A binder for this site on the DUF1566 domain-containing protein from Pseudidiomarina had to suit a chemically mixed surface. Exposed strands offered backbone hydrogen bonds and hydrophobic side chains, while polar and charged groups nearby needed partners to replace any water they lost.

Target sequence: MLIALMFRTLLAATQPGLTWHPCLLGQTLTANECTGEAQQWQWNQAKLAIGQLDAEANWRLPTVQELKRYLNSNEAPLPINGPVNSEWLLTSSVMRHGDELLVAAVHYESGKVEYLSVRDHGLVVLVHD

Starting minibinder, 92 residues: GLKATLEVELKSEDDLKDPDVRAGLGEDISALVKQELGLSKNAEVIADVDIKGTNLTLYLDIKNANKTVKVKALVKVEEKDGKLVAVVNITQ

A model of the two together, with the target as the first chain:
């Protein structure tokens, strides 16, 4: 019973099926180093910037669940190169509440999830399948 | 149309107010619908949440090419085998 439960958990953790960009959106990857400051984006600005990337790469915003798993992996500290005004990572999970669009965001240090206005700024790390 | 069911274990009834749980439910439902209908994993989804009493309903708009697929997910809280479970009934 315990072995079966642990096996399921290990399979989920060791077989993500995802490729994470090593840099934050707006940085440049050269020789395995991310250069440039971590840029902060409104949700729509991030989507526009992603749309200008190489279409064959299929980069996208992560889901909340993907991002939480990524942050818990101990594999990839965020390459923040300088001061940032927001500790929130944007996701692809958008909710309409009345006349307002909200985006689920994950705090990169605590893993807390909150809904932000799509007008708020956050950091972006990209993923593809 | 699509008919599907999803069950998610809850720690308490208040979990449905937690942004973490709500985002996760919306994501799980979206992933299931995309898979069942053969939609792109990258299809954009906007969720609209309606709460009336103890009922939670998600209305999902999933953009696929030039069309929007509309899905309704009714969430009810039940107790099964001593565990609290969100039972999600999905219809198109």
């Amino acid at each position: 019973m315990l072995i079966a439960l642990m096996f399921r958990t290990l399979l989920a953790a060791t077989q993500p099926g995802l490729t994470w960009h090593p840099c934050l959106l707006g940085q440049t990857l050269t020789a395995n180093e991310c250069t440039g400051e971590a840029q902060q984006w409104q949700w729509n600005q991030a989507k526009l910037a992603i749309g200008q990337l190489d279409a064959e790469a299929n980069w996208r915003l992560p889901t909340v669940q993907e991002l939480k798993r990524y942050l818990n992996s101990n594999e990839a500290p965020l390459p923040i190169n300088g001061p940032v005004n927001s500790e929130w990572l944007l996701t692809s999970s958008v909710m309409r509440h009345g006349d307002e669009l909200l985006v689920a965001a994950v705090h990169y240090e605590s893993g807390k999830v909150e809904y932000l206005s799509v007008r708020d700024h956050g950091l972006v790390v990209l993923v593809h399948d | 149309g699509l008919k599907a069911t999803l069950e998610v274990e809850l720690k308490s009834e208040d979990d449905l107010k937690d942004p973490d749980v709500r985002a996760g439910l919306g994501e799980d439902i979206s992933a299931l619908v995309k898979q069942e209908l053969g939609l792109s994993k990258n299809a954009e989804v906007i969720a609209d949440v309606d709460i009336k009493g103890t009922n939670l309903t998600l209305y999902l708009d999933i953009k696929n090419a030039n069309k929007t697929v509309k899905v309704k997910a009714l969430v009810k809280v039940e107790e099964k085998d001593g565990k609290l479970v969100a039972v999600v009934n999905i219809t198109q």

All structures and binding effects were computed, and none was tested experimentally. Each design was made from and compared with the template, the best binder up to that point. Substitutions always refer to the binder.

## Design 1

Glu44Trp + Ile46Met altered the second strand, where Glu44 formed a salt bridge with target Lys47 and Ile46 lay against target Arg96. The pair was predicted to diminish binding sharply. No reliable binding arrangement emerged, perhaps partly because tryptophan could not pair with the lysine's charge.

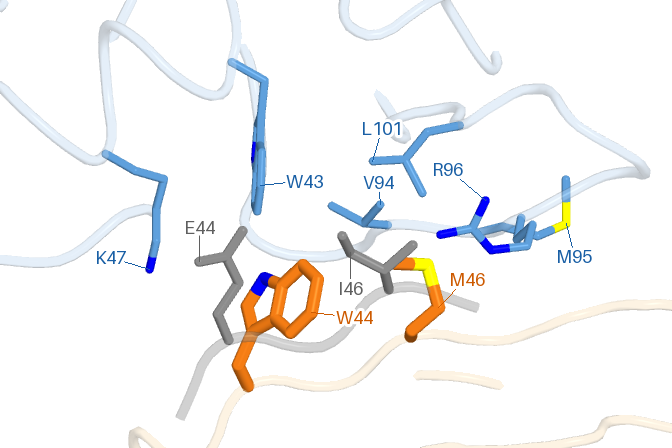
Glu44Trp + Ile46Met near target Lys47 and Arg96, with old side chains gray, new ones orange and target residues blue. Here and below, any dashes link polar atoms that lie close in one sampled model; some don't hold up in repeat predictions, and the text doesn't count them.

## Design 2

Pro19Gly + Ile46Ala replaced a helix proline resting on target Val113 and Tyr115, along with the isoleucine beside target Arg96. Predicted binding fell steeply, and the binder's placement became uncertain. Both substitutions removed hydrophobic surface, and glycine may also have loosened the helix.

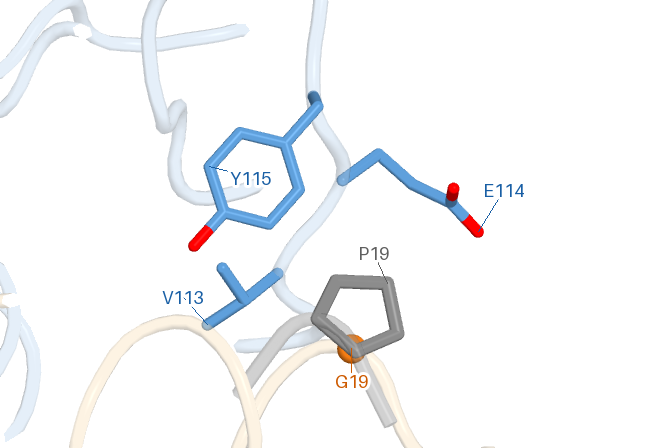
Pro19Gly beside target Val113, Glu114 and Tyr115.

## Design 3

Asp20Ser + Ile46Arg changed that isoleucine and Asp20, which touched target Val113 and formed a salt bridge with target Lys68. This was predicted to diminish binding greatly, leaving no dependable complex. Serine gave up a charge pair, while arginine may have been repelled by target Arg96.

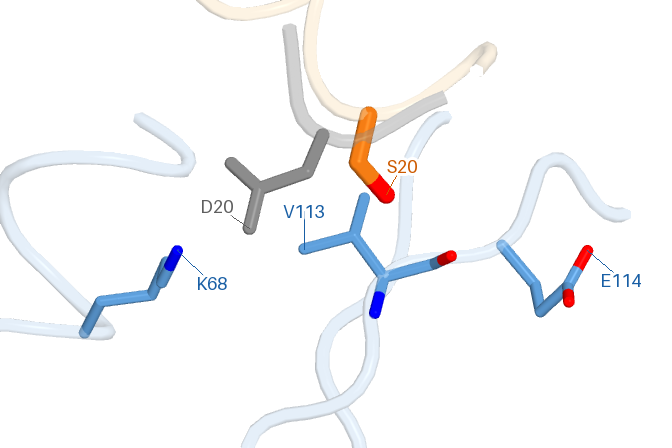
Asp20Ser overlaid on the template's pose, near target Lys68 and Val113.

## Design 4

Asp20Ser + Lys41Met combined the same serine with a change at loop residue Lys41, which grazed target Asp129. Binding was predicted to diminish. Ser20 still touched target Val113 and hydrogen-bonded to target Lys68, probably a weaker link than the salt bridge, while Met41 made no lasting contact. Since this complex held together, Arg46 seemed the likelier source of trouble in design 3.

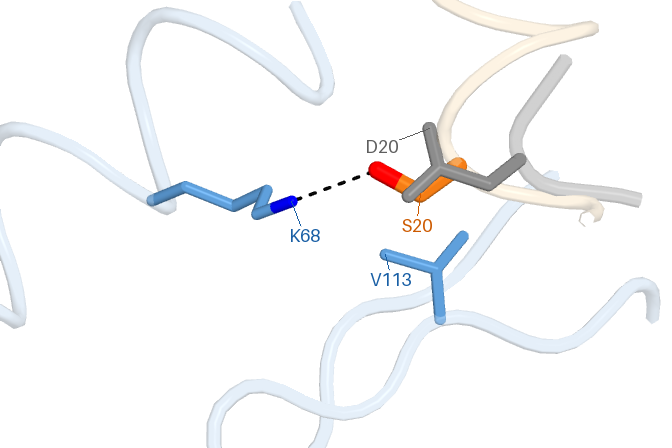
Asp20Ser beside target Lys68 and Val113.

## Design 5

Glu27Asp + Asp28Tyr replaced two helix residues that hydrogen-bonded to target Gln65. Glu27 also bonded to target Ser93 and the backbone of target Val64 and Gln65, and lay against target Thr63. A large loss of binding was predicted, with no trustworthy docking. Aspartate kept the charge but may have been too short to reach those partners.

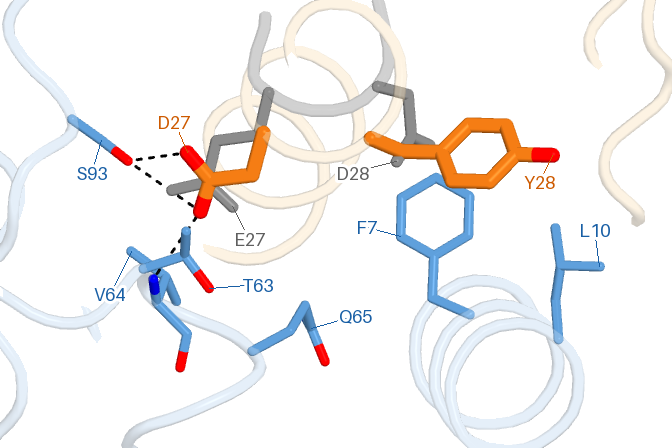
Glu27Asp + Asp28Tyr near target Val64, Gln65 and Ser93.

## Design 6

Asp20Phe + Ile46Ser exchanged the partners of target Lys68 and Arg96. The substitutions were predicted to diminish binding severely. The binder found no clear position, plausibly because it lost both a salt bridge and a branched side chain suited to a strand.

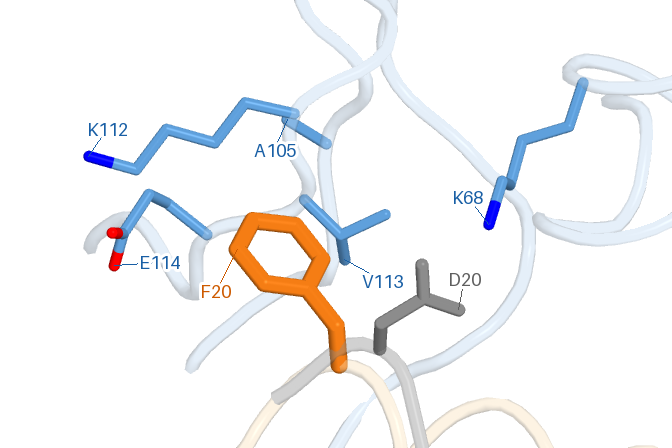
Asp20Phe overlaid on the template's pose, near target Lys68, Val113 and Glu114.

## Design 7

Glu27Lys + Asp28Asn revisited the two acids bonded to target Gln65. Predicted binding dropped far below the template's, and the complex was unresolved. Lysine could not accept hydrogen bonds from backbone NH groups as a carboxylate does, a likely cause.

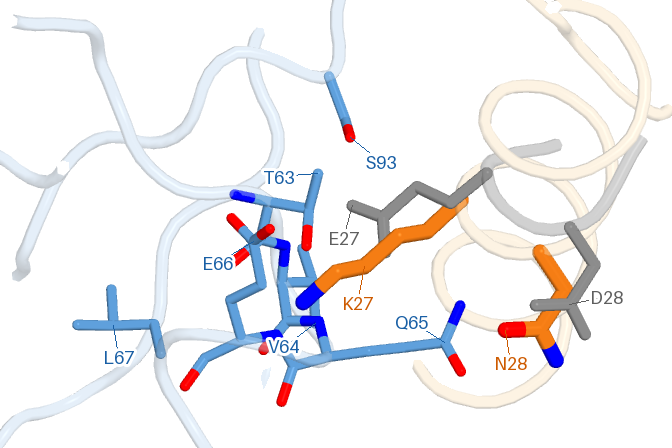
Glu27Lys + Asp28Asn overlaid on the template's pose, near target Val64, Gln65 and Ser93.

## Design 8

Asp20Ser + Glu27Lys changed the acids facing target Lys68 and the target Val64–Gln65 backbone. Together they were predicted to diminish binding heavily, with no convincing arrangement. Ser20 had permitted docking in design 4, so suspicion fell mainly on Lys27.

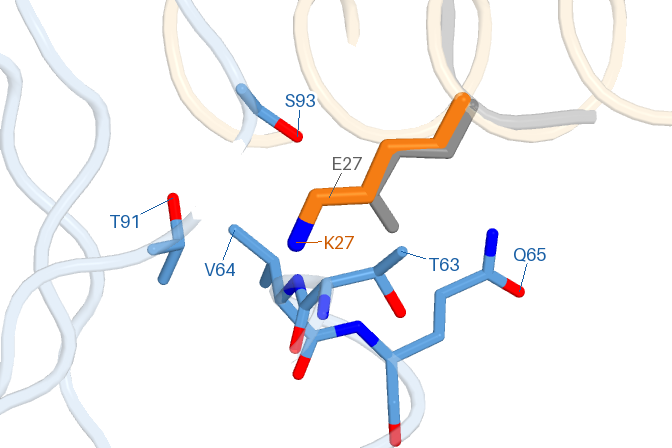
Glu27Lys overlaid on the template's pose, near target Thr63, Val64, Gln65 and Ser93.

## Design 9

Gly24Asp + Tyr59Lys replaced a helix glycine whose backbone bonded to target Gln65 and a third-strand tyrosine with no stable target contact. The pair was predicted to boost binding and became the template.

Asp24 kept the backbone bond and added a salt bridge to target Lys68, while Lys59 made no steady contact. Pro19 picked up target Glu114, Asn42 bonded to target Asp129, and Glu27 traded its side-chain bond with target Gln65 for packing. The added charge pair was the likeliest benefit, though it was not tested alone.

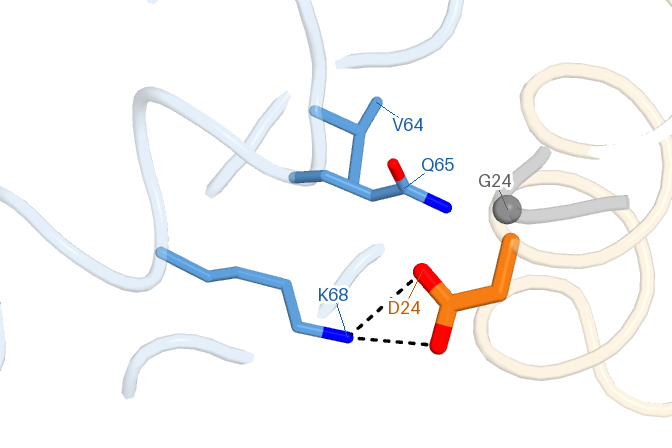
Gly24Asp beside target Val64, Gln65 and Lys68.

## Design 10

Asn42Asp + Ile46Glu replaced Asn42, hydrogen-bonded to target Arg60 and Asp129, and Ile46, now only brushing target Val94, Arg96 and Leu101. They were predicted to diminish binding drastically, and no credible complex formed. Asp42 may have repelled target Asp129, and Glu46 would have brought charge into partly hydrophobic surroundings.

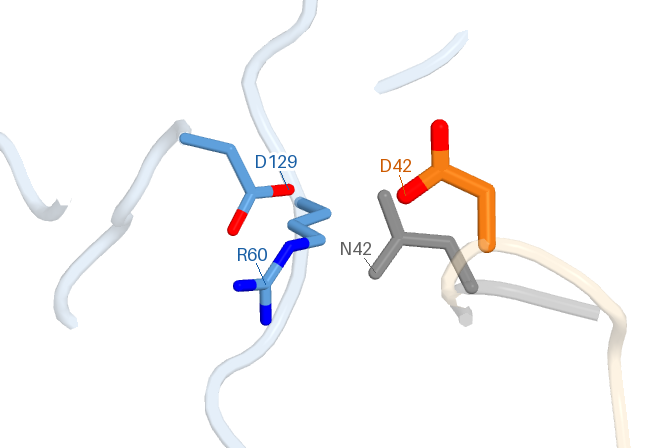
Asn42Asp overlaid on the template's pose, near target Arg60 and Asp129.

## Design 11

Glu27Phe + Asn42Trp put aromatic rings in place of the residues bonded around target Val64 and Arg60. The predicted loss was large and the docking indeterminate. Bulky rings probably could not reproduce either hydrogen-bond network.

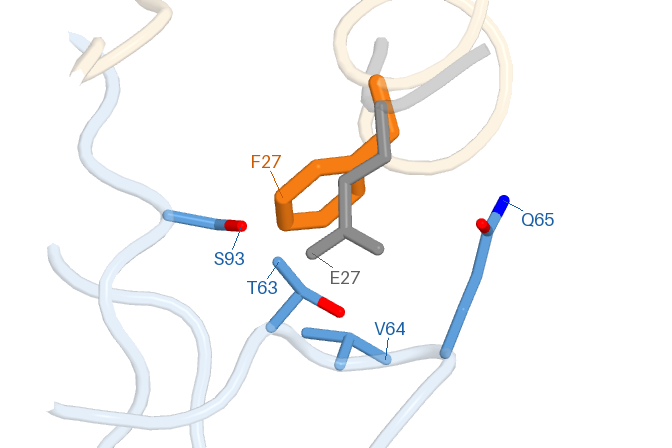
Glu27Phe overlaid on the template's pose, near target Val64, Gln65 and Ser93.

## Design 12

Ala23Val + Ile46Leu changed an alanine resting on target Val64 and the lightly engaged isoleucine. Binding was predicted to diminish greatly.

Val23 additionally reached target Ala104 and Tyr115, and Leu46 settled against target Val94, Met95, Arg96 and Leu101. However, Pro19 lost target Val113 and Glu114, and Asn42 lost its bond to target Asp129. The new packing may have pushed other parts of the interface apart.

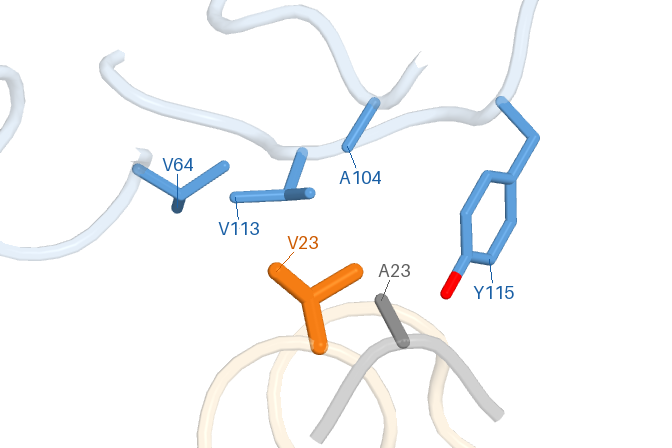
Ala23Val among target Val64, Ala104, Val113 and Tyr115.

## Design 13

Arg22Leu + Leu56Tyr replaced a helix arginine that skimmed target Tyr115 and a third-strand leucine lacking steady target contact. This design was predicted to boost binding, and both substitutions entered the template.

Leu22 nestled against target Met95 and Tyr115, and Asp48 gained contact with target Arg96. Leucine probably suited that hydrophobic patch better than charged arginine. Tyr56 made no lasting contact, although an indirect contribution remained possible.

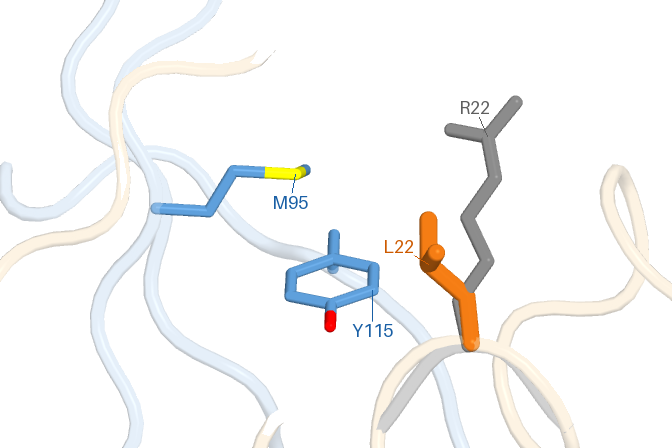
Arg22Leu beside target Met95 and Tyr115.

## Design 14

Asp28Tyr + Val45Phe replaced the aspartate bonded to target Gln65 and a valine just touching target Val94. The combination was predicted to diminish binding sharply.

The binder shifted, with Tyr28 only grazing target Arg8, Phe45 meeting target Ser93 and Ile46 pressing on target Val94. Glu27 stopped packing against target Gln65. Accommodating the rings apparently cost the helix part of its hold on that glutamine.

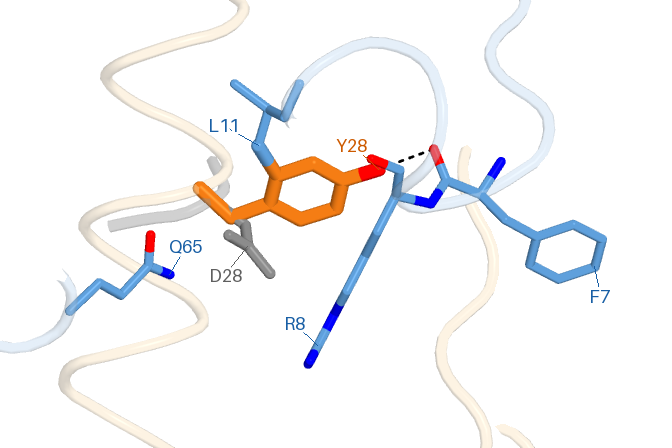
Asp28Tyr with the template overlaid on the new pose, near target Arg8 and Gln65.

## Design 15

Leu58Phe + Ile62Val changed two third-strand residues without persistent target contacts. Predicted binding diminished. Neither replacement engaged the target, so contacts offered no explanation.

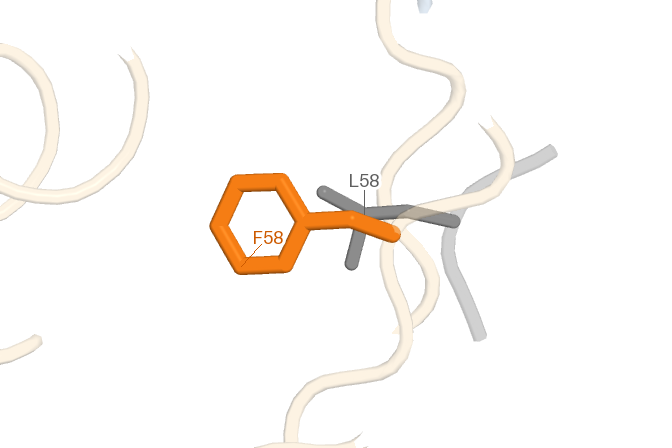
Leu58Phe, with no target residue close enough to show.

## Design 16

Ala43Asp + Leu58Phe changed a loop and a strand position, neither in steady contact with the target. These were predicted to diminish binding. Both stayed out of the interface, leaving an effect on the binder's fold as one possibility.

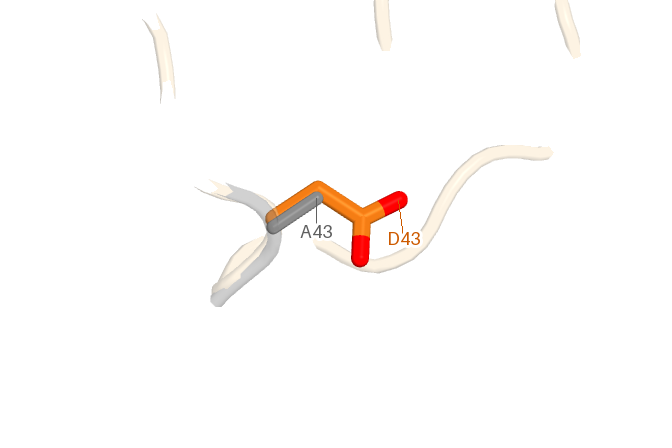
Ala43Asp, with no target residue within drawing range.

## Design 17

Gln35Glu + Ile62Val altered helix and strand residues that had no regular target partner. The prediction was for diminished binding. Glu35 met target Phe7 and Val62 remained unengaged, but Ala47 lost its backbone bond to target Val94, possibly weakening the strand pairing.

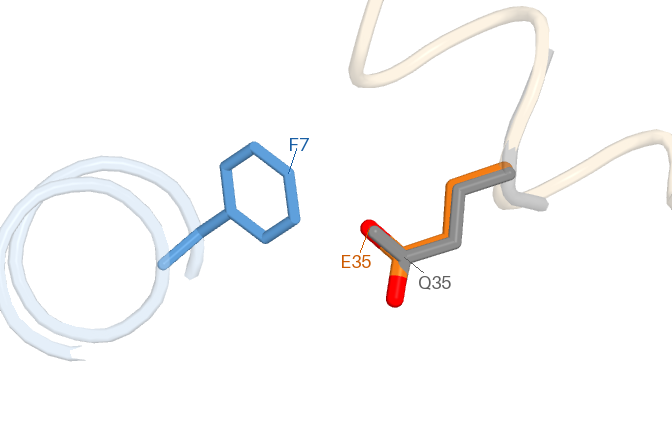
Gln35Glu with the template overlaid on the new pose, near target Phe7.

## Design 18

Asp48His + Ile62Val replaced the aspartate lying against target Arg96 and, again, the non-contacting isoleucine. This pair was predicted to diminish binding. His48 kept the contact but lacked a negative charge to complement the arginine. Val62, still unengaged, appeared in three designs with weaker predicted binding, so it may have contributed.

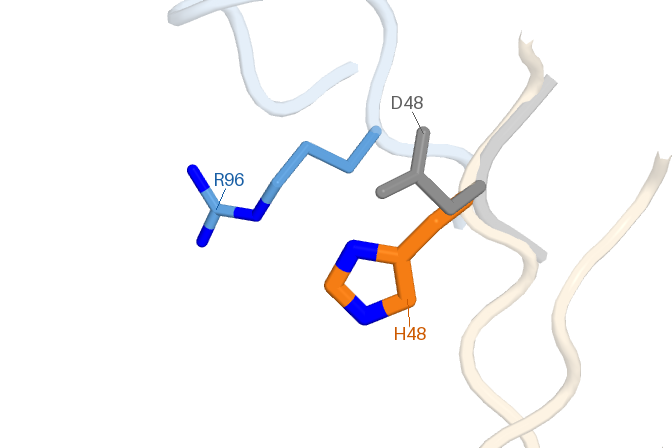
Asp48His beside target Arg96.

## What the predictions favored

Design 13 was the best overall, carrying Arg22Leu + Gly24Asp + Leu56Tyr + Tyr59Lys. Its interface was modeled with confidence, and it was predicted to bind far better than the starting binder.

Final sequence: GLKATLEVELKSEDDLKDPDVLADLGEDISALVKQELGLSKNAEVIADVDIKGTNYTLKLDIKNANKTVKVKALVKVEEKDGKLVAVVNITQ

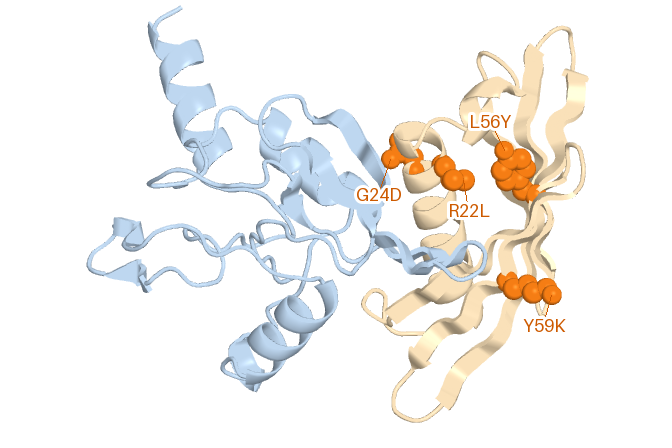
The final complex, with the target pale blue, the binder pale orange and substituted side chains as orange spheres.

The predictions favored a binder helix with glutamate at 27 to reach target Ser93 and the Val64–Gln65 backbone, aspartates at 20 and 24 for target Lys68, and aspartate at 28 for target Gln65. Pro19, Leu22 and a small Ala23 covered the hydrophobic patch of target Val64, Met95, Val113 and Tyr115.

Along the binder's second strand, they favored backbone pairing of Ala47 and Val49 with target Val94 and Arg96, with Ile46 and Asp48 alongside. Binder Lys41, Asn42 and Glu44 supplied charged or polar partners for target Asp129, Arg60 and Lys47.

Every design replacing Glu27 or Ile46 was predicted to bind far worse, although each carried a second substitution. The predictions also argued against removing the helix's acids, adding bulk at 23, 28 or 45, and assuming that positions outside the interface were free to change.